Q: The target is a knottin scorpion toxin-like domain-containing protein from Panicoideae, possibly just one domain of it: MQIVICHLLATKYILRNLSSSMDARYVALCFFLVLLLHGNPTLAETCRQFVKVHPFCFKAYCNANCFIQGKYTDGSYVKGYRCEGNIFQSVCVCLLCKH

The starting design is a 94-residue minibinder: MEVTYKGNKLVIRQKIKNGKDGATIDLVIEYNKKTKKAKLTITDPSKGKTKTVELSLKDAMVIHNATQLLTDHPEVDEDELEKLIDELIEEAKQ

A model of the two together, with the target as the first chain:
Amino acid sequence: MQIVICHLLATKYILRNLSSSMDARYVALCFFLVLLLHGNPTLAETCRQFVKVHPFCFKAYCNANCFIQGKYTDGSYVKGYRCEGNIFQSVCVCLLCKH
Amino acid sequence: MEVTYKGNKLVIRQKIKNGKDGATIDLVIEYNKKTKKAKLTITDPSKGKTKTVELSLKDAMVIHNATQLLTDHPEVDEDELEKLIDELIEEAKQ
């Protein structure tokens, strides 16, 4: 809703004042006003780490494993993933977060 | 999955189910770090058949990663899993 209102106001003023750097400054002010008046729209985030022992860890495997783990356990999304260790003694590390 | 490290040897043992009611197939990947040779052994205990194939390190890595995606996540849609495996194969080409 906040972004929609700001977009509508910016569109209206752009149509009325079709020339100038005033349009860019107006859009910036609109975003600043939305932030000041409505507070931070960022939701709280809870994260957990999941580690799987996986020799020969490929990045694509680890990404997929993390995605599936998040989606099919609690609806978490993957904030980060990595293969850790050497090629023979590697693990896939997932950072799974939920709003 | 069972992973064993013996000196220069890495052994990965997995069991793969063919569907919910299907037979379990034993899959063993062995890699010797010193000789730089890999071996894939597939055993179908229901038919008493065992096959062994010599592999490169790259091929052993690809098969292991693909097999883990297929066996660890039976709940995942087949089309989604195919896309994920395609990405894995593309990484292996690098």
């Amino acid at each position: 809703m906040q972004i929609v209102i700001c977009h509508l106001l910016a569109t209206k003023y752009i149509l009325r004042n079709l020339s100038s750097s005033m349009d860019a400054r107006y859009v910036a002010l609109c975003f600043f006003l939305v932030l000041l008046l409505h507070g931070n729209p960022t939701l709280a985030e809870t994260c957990r780490q999941f580690v799987k022992v996986h020799p020969f860890c490929f990045k694509a495997y680890c990404n997929a494993n993390c995605f599936i783990q998040g989606k099919y356990t609690d609806g978490s999304y993957v904030k980060g993933y990595r293969c850790e260790g050497n090629i023979f003694q590697s693990v896939c590390v997932c950072l799974l977060c939920k709003h | 999955m069972e992973v064993t490290y013996k000196g220069n040897k890495l052994v990965i043992r997995q069991k793969i189910k063919n569907g919910k009611d299907g037979a379990t197939i034993d899959l063993v990947i062995e890699y010797n770090k010193k000789t730089k040779k890999a071996k894939l052994t597939i055993t179908d205990p229901s038919k008493g058949k065992t096959k062994t194939v010599e592999l490169s390190l790259k091929d052993a890595m690809v098969i292991h990663n693909a097999t883990q995606l297929l066996t660890d996540h039976p709940e995942v849609d087949e089309d989604e899993l195919e896309k994920l495996i395609d990405e894995l194969i593309e990484e292996a080409k690098q």

Where do they meet?

A: At a largely hydrophobic target surface, running from loop residues P55, F56, F58 and F88 to a helical stretch bearing K59, A60, Y61, A64, F67, I68, K71 and Y72. The binder covers it with two helices, nearby loops and part of its sheet. All structures and effects here come from a computer model of the interface, not from measurement. Each mutant is compared with the template, the best design so far.

Q: Binder H64, in the first helix, touches target H54 and F56 and hydrogen-bonds to the P55 backbone. I'm worried H64N might wreck binding. Should I be?

A: No, predicted binding is about the same, and the template stays. The mutant has no reliable pose, so whether asparagine replaces those contacts is unclear.

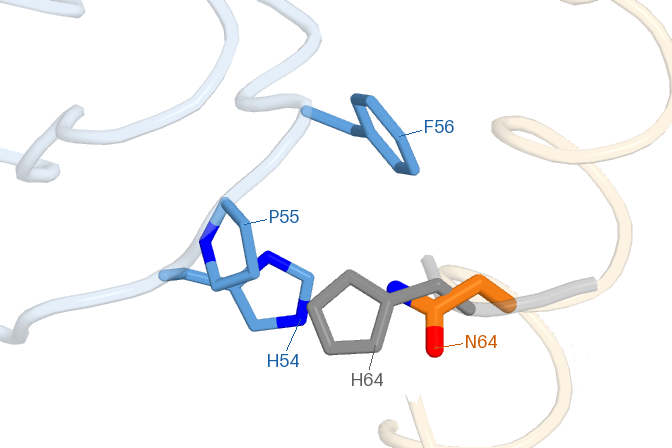
H64N beside target H54, P55 and F56, with the old side chain gray, the new one orange and target residues blue. Here and below, any dashes link polar atoms that lie close in one sampled model; the discussion ignores those that don't recur across predictions.

Q: Binder E80, in the second helix, lies against target F67, forms a salt bridge with K71 and hydrogen-bonds to Y72. Would E80D tighten or loosen the grip?

A: Tighten it, the model predicts, so this becomes the template. Aspartate keeps those interactions with a shorter side chain, which may let the binder settle differently. Binder K58 now touches target F58, binder Q68 hydrogen-bonds to target Y61, and the binder's D77 backbone bonds to target Y72. Some first-helix contacts with target H54 and F56 are lost.

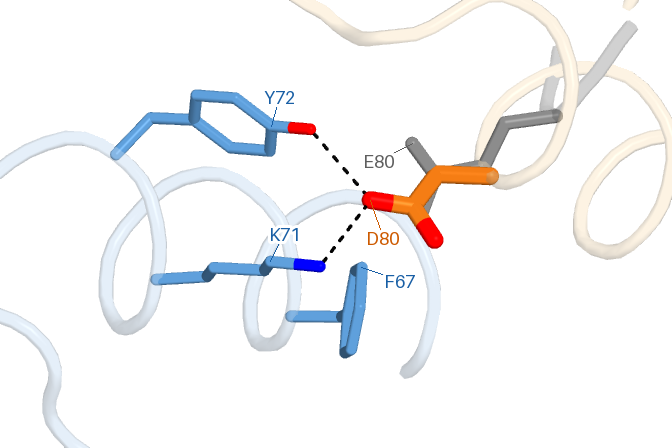
E80D beside target F67, K71 and Y72.

Q: Binder L57, in the first helix, touches target F56. Binder E91, in the second, rests against target F58, K59 and A60, hydrogen-bonding to the K59 and A60 backbone. How does binding shift, if at all, with L57F+E91K?

A: It shifts sharply downward in the prediction, with no trustworthy pose. Lysine cannot accept hydrogen bonds as glutamate does, which makes it a suspect, but this pair cannot separate the mutations.

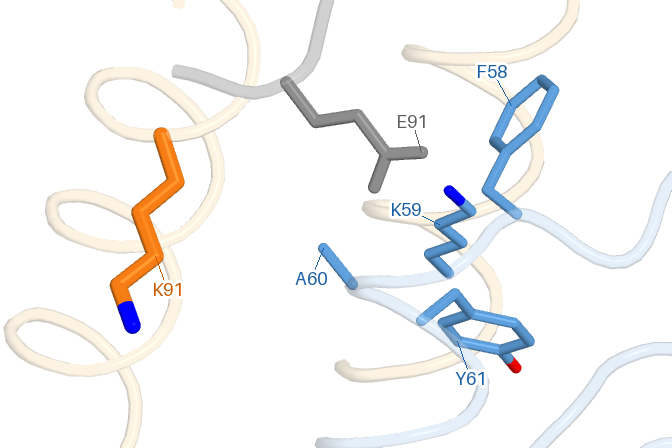
E91K laid onto the template's pose, near target F58, K59, A60 and Y61.

Q: Binder V62, in the first helix, contacts target F58. Should I worry that V62G might spoil binding?

A: Yes, binding is predicted to worsen. The new arrangement is uncertain, but glycine probably leaves the aromatic ring less covered and makes the helix less stable.

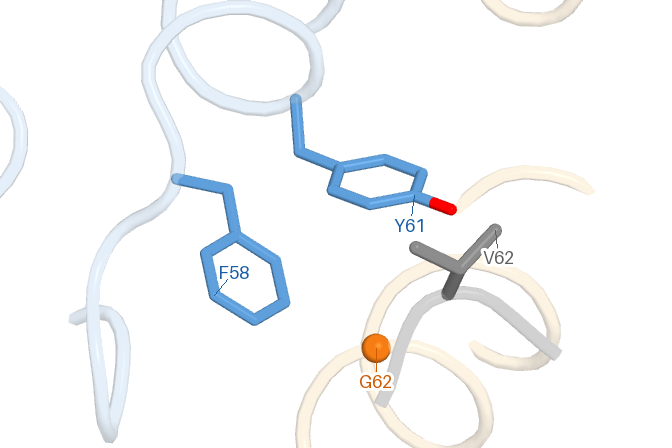
V62G beside target F58 and Y61.

Q: Binder N65, in the first helix, touches target Y61, while binder E91 holds the target backbone. Would N65L+E91H tighten or loosen the grip?

A: Loosen it, according to the model, which cannot place this mutant confidently. Histidine may be a poor substitute for the carboxylate, though the leucine could also contribute.

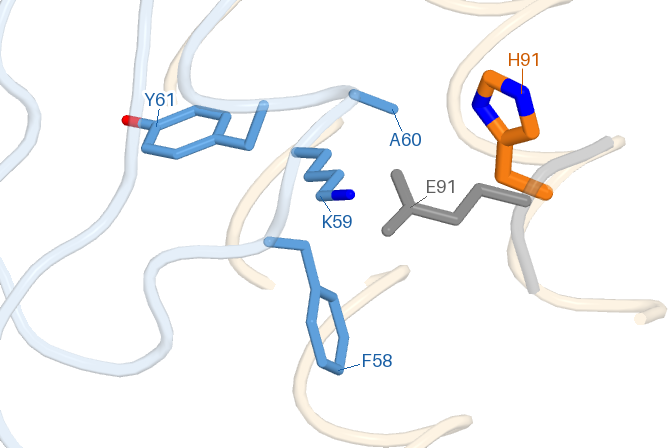
E91H beside target F58, K59, A60 and Y61.

Q: Binder L57 meets target F56, and binder L88, in the second helix, meets target A60 and Y61. Can you tell me how binding shifts with L57D+L88F?

A: Predicted binding falls steeply, and no dependable pose emerges. A charge beside an aromatic ring and extra bulk against the target helix are both plausible costs.

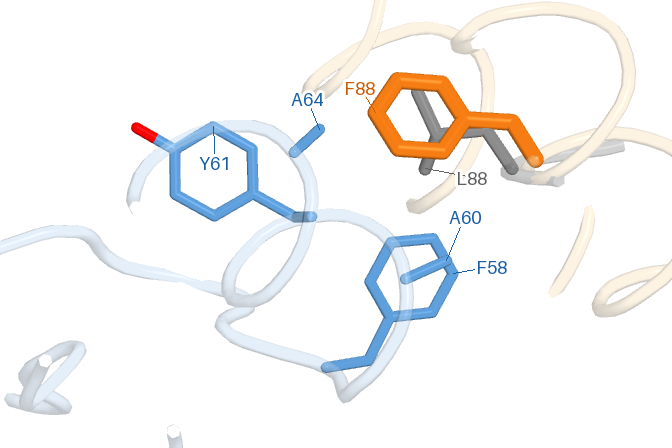
L88F beside target F58, A60, Y61 and A64.

Q: Binder D80 pairs with target K71 and also contacts F67 and Y72. I'm worried D80K might hurt binding. Should I be?

A: Yes, binding is expected to weaken. The new contacts are unresolved, but lysine would put a positive charge beside target K71. Both acids fare better here, suggesting that the salt bridge matters.

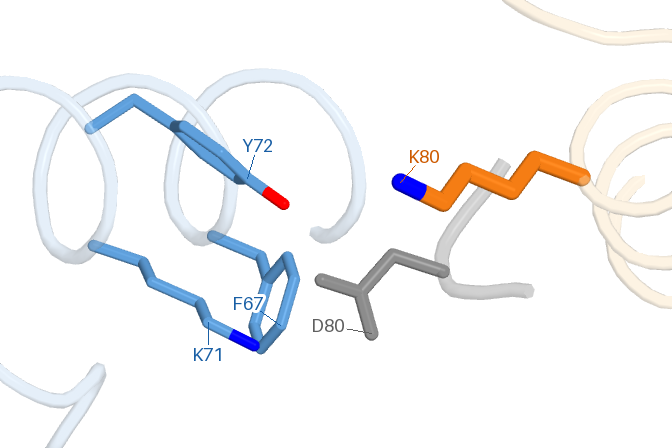
D80K laid onto the template's pose, near target F67, K71 and Y72.

Q: Back to binder E91 and its bonds to the backbone of target K59 and A60. Would E91K alone tighten or loosen the grip?

A: Loosen it greatly, by prediction, so it needs no help from L57F to do harm. There is no clear pose, but glutamate probably caps exposed backbone NH groups at the start of the target helix, a spot that suits negative charge. That also fits the decline in the mutant carrying histidine.

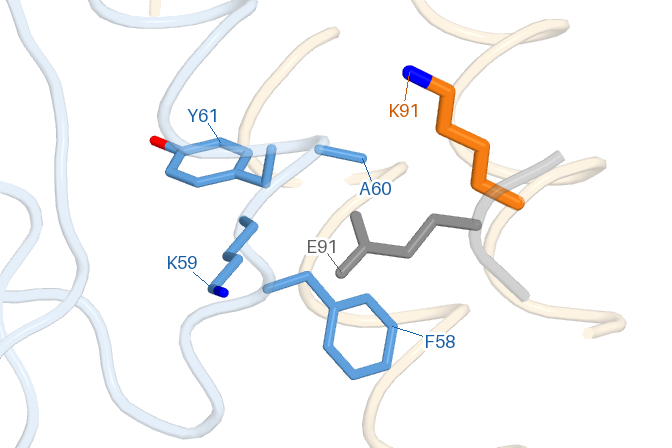
E91K beside target F58, K59, A60 and Y61.

Q: Binder I12, in the second strand, touches target P55, and the backbone of binder loop residue D77 bonds to target Y72. How does binding shift with I12F+D77Y?

A: Far downward in the model, without a settled pose. Either ring might crowd its surroundings. A backbone bond need not depend on the side chain, so the old contacts do not readily explain the size of the loss.

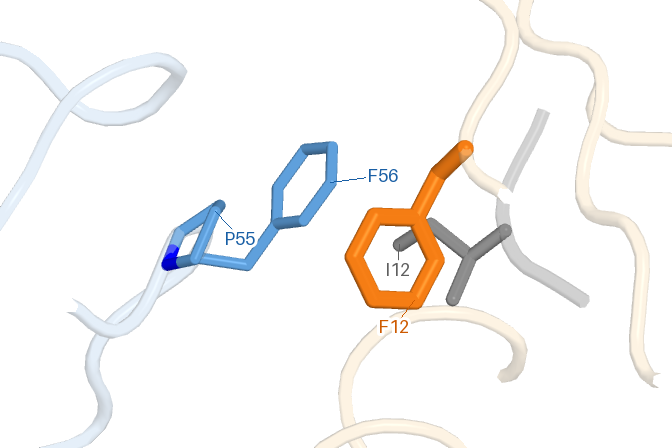
I12F beside target P55 and F56.

Q: Binder M61, in the first helix, lies against target F56 and F58. Is M61W cause for worry?

A: Yes, predicted binding worsens. The mutant's placement is uncertain, but flexible methionine may fit against those rings in a way that bulky, rigid tryptophan cannot.

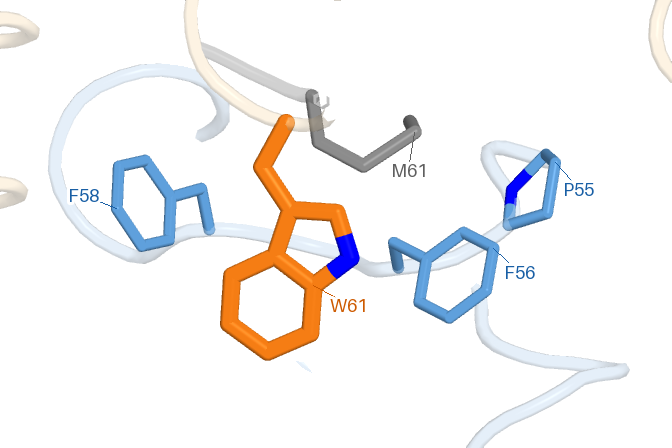
M61W beside target P55, F56 and F58.

Q: Binder I12 contacts target P55, and binder L69, in the first helix, contacts target Y61 and A64. Would I12F+L69F tighten or loosen the grip?

A: Loosen it, the model suggests, though it offers no firm pose. The rings may be too large for these spots. Both mutants containing I12F lose ground, but neither isolates it.

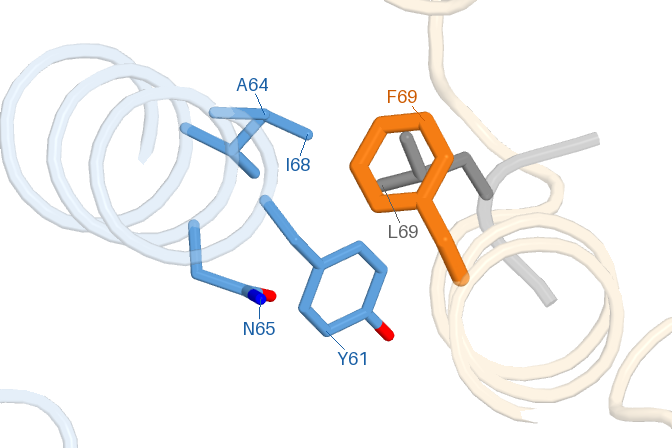
L69F beside target Y61, A64, N65 and I68.

Q: Binder L84, in the second helix, sits against target A64, F67 and I68. How does binding shift, if at all, with L84E?

A: Computed binding drops a long way. No convincing pose remains, probably because burying a carboxylate on this nonpolar patch strips away its water without supplying a partner.

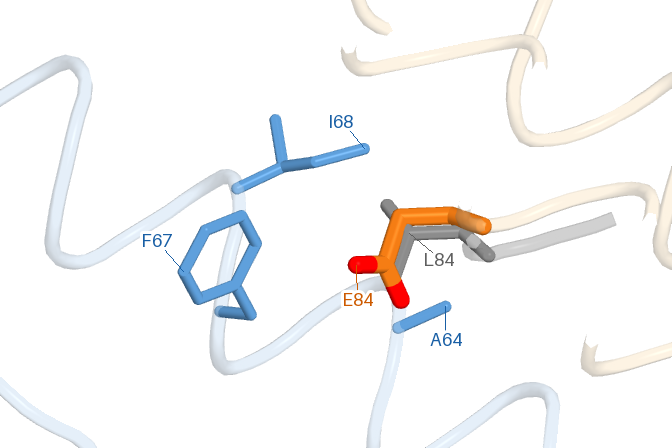
L84E beside target A64, F67 and I68.

Q: Binder L84 covers that patch, and binder L57 touches target F56. Should I be worried about L57V+L84W?

A: Yes, binding is predicted to decline. Valine makes no lasting target contact, and tryptophan keeps target A64 and F67 but loses I68. The contacts gained with E80D disappear, while new ones form with target H54, F56 and I87. The changed sizes may nudge the binder into a poorer fit.

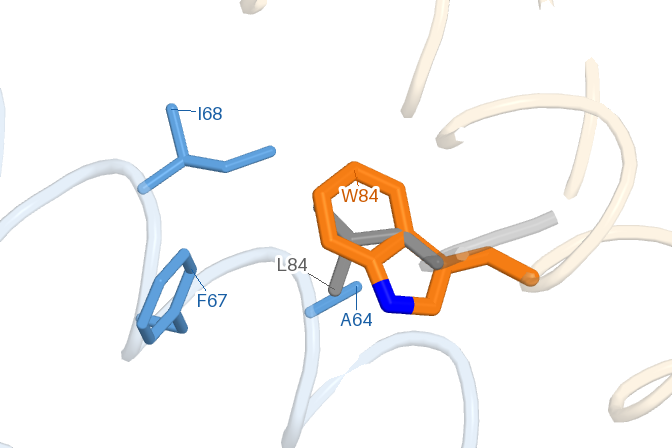
L84W beside target A64, F67 and I68.

Q: Binder loop residue H73 touches target I68, while binder E87, in the second helix, only grazes target A60 and N63. Would H73D+E87A tighten or loosen the grip?

A: Loosen it considerably, in the prediction, leaving the pose in doubt. Aspartate may be a poor neighbor for the hydrophobic isoleucine, but a cost from E87A cannot be excluded.

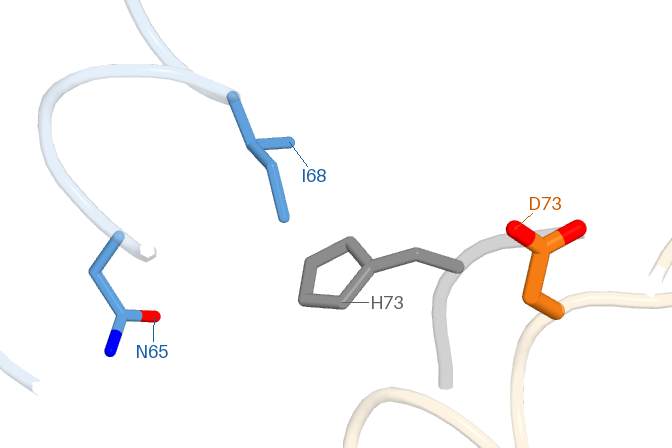
H73D laid onto the template's pose, near target N65 and I68.

Q: Returning to binder L84, against target A64, F67 and I68, could you tell me how binding shifts with L84K?

A: It is predicted to shift far downward, with no reliable placement. Since both charges do badly, the patch seems to need a nonpolar partner.

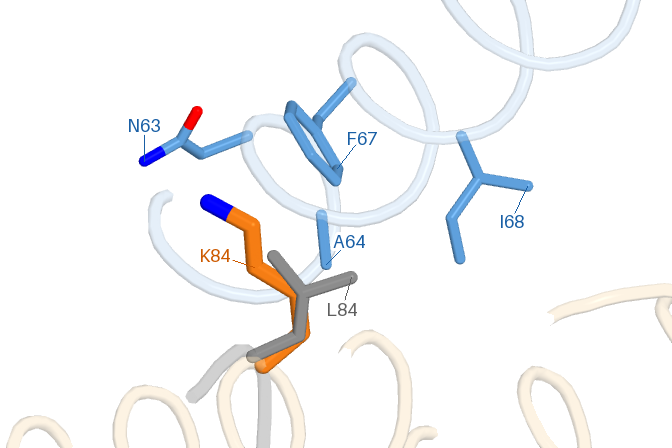
L84K beside target N63, A64, F67 and I68.

Q: Binder loop residue K33 touches target F88, and binder L84 has those same helix contacts. I'm worried K33L+L84F might damage binding. Should I be?

A: Yes, modelled binding is weaker. Binder L33 still meets target F88, and binder F84 keeps target A64 and F67 but, like tryptophan, misses I68. Binder L88 also loses target Y61, and binder E91 no longer nestles against target A60. An aromatic ring may displace the second helix, although K33L could share the blame.

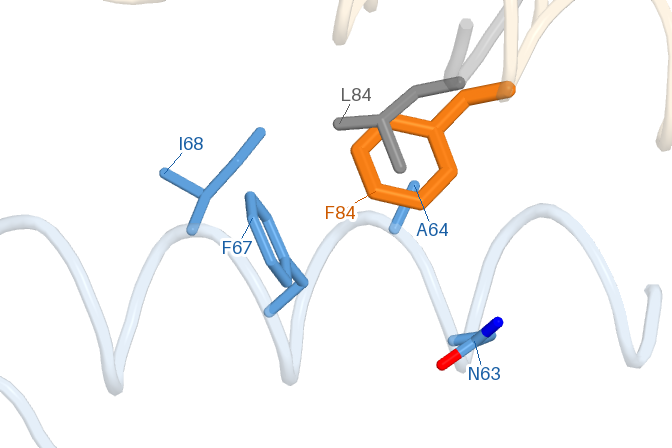
L84F beside target N63, A64, F67 and I68.

Q: Binder K36, in the fourth strand, and I63, in the first helix, make no consistent target contact. Would K36G+I63L tighten or loosen the grip?

A: Tighten it, by prediction, and both mutations enter the template. Neither new residue engages the target, so contacts do not explain the gain. An adjustment within the binder's fold is possible.

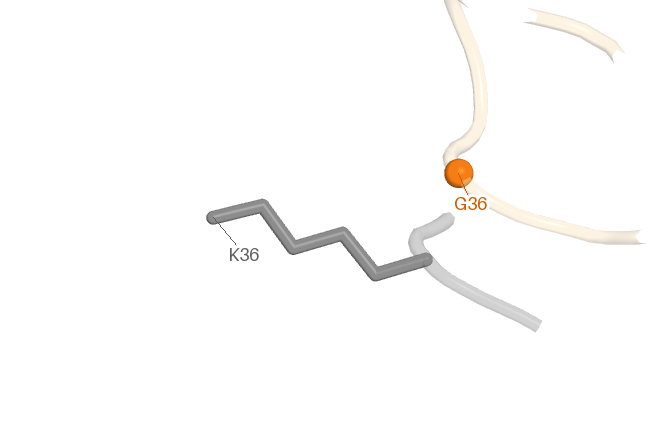
K36G, with no target residue close enough to draw.

Q: Binder T71, in the first helix, also lacks a regular target partner. How does binding shift with T71A?

A: Downward, the model says, so the template stays. Alanine makes no steady contact either. Binder M1 gains target P55 while binder K33 loses target F88, hinting at an indirect effect.

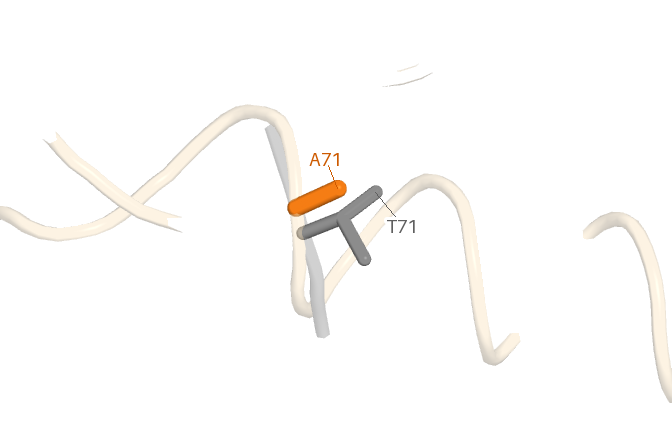
T71A, with no target residue close enough to draw.

Q: Binder D59, in the same helix, likewise has no steady hold on the target. Should I worry about D59E+T71A?

A: No, it is predicted to enhance binding greatly, and the pair joins the template. Neither new residue keeps contact with the target, but binder M1 now reaches target P55, F56 and F88, while binder Y5, L10 and K33 let go of target F88. Because T71A alone is unfavorable, D59E makes the difference, either by itself or together with the alanine. Glutamate suits helices better than aspartate and may steady this one, though that is an inference.

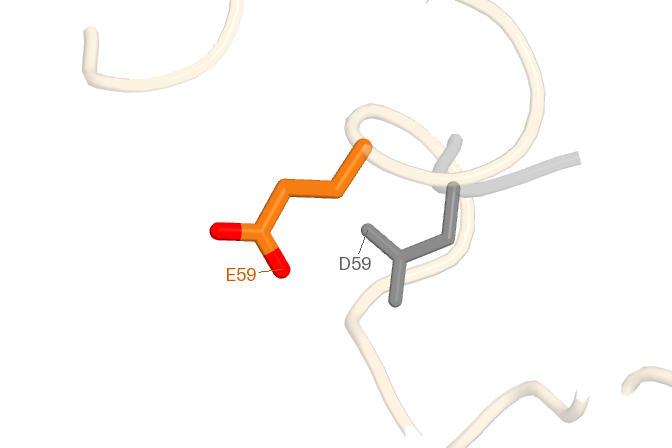
D59E, with no target residue close enough to draw.

Q: Which design comes out best overall?

A: The one carrying K36G+D59E+I63L+T71A+E80D. It is predicted to bind far better than the start, with a confidently modelled interface: MEVTYKGNKLVIRQKIKNGKDGATIDLVIEYNKKTGKAKLTITDPSKGKTKTVELSLKEAMVLHNATQLLADHPEVDEDDLEKLIDELIEEAKQ

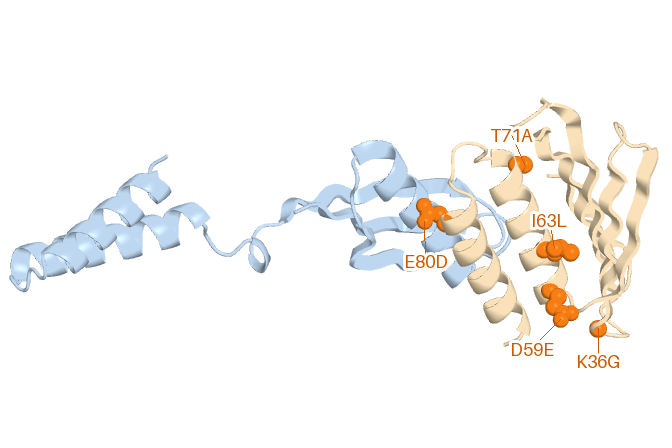
The final complex, with the target pale blue, the binder pale orange and side chains that differ from the start as orange spheres.

Q: So what does this target want from a binder?

A: The predictions favor a close-fitting hydrophobic face with acidic anchors at either end of the second helix. Binder E91 bonds to the backbone of target K59 and A60. Binder position 80 meets target K71 and Y72, with aspartate preferred over glutamate. Between them, binder L84 covers target A64, F67 and I68.

On the first helix, the predictions favor flexible M61 against target F56 and F58, and V62 against target F58. Binder I12, L69, H73 and L88 extend the packing, though the evidence for keeping them comes only from paired mutations.

They argue against lysine at either anchor, either charge at binder position 84, glycine at 62, and larger aromatic rings in place of the aliphatic contact residues. They also favor some changes away from the interface, notably D59E alongside T71A, so positions that never steadily touch the target still deserve attention.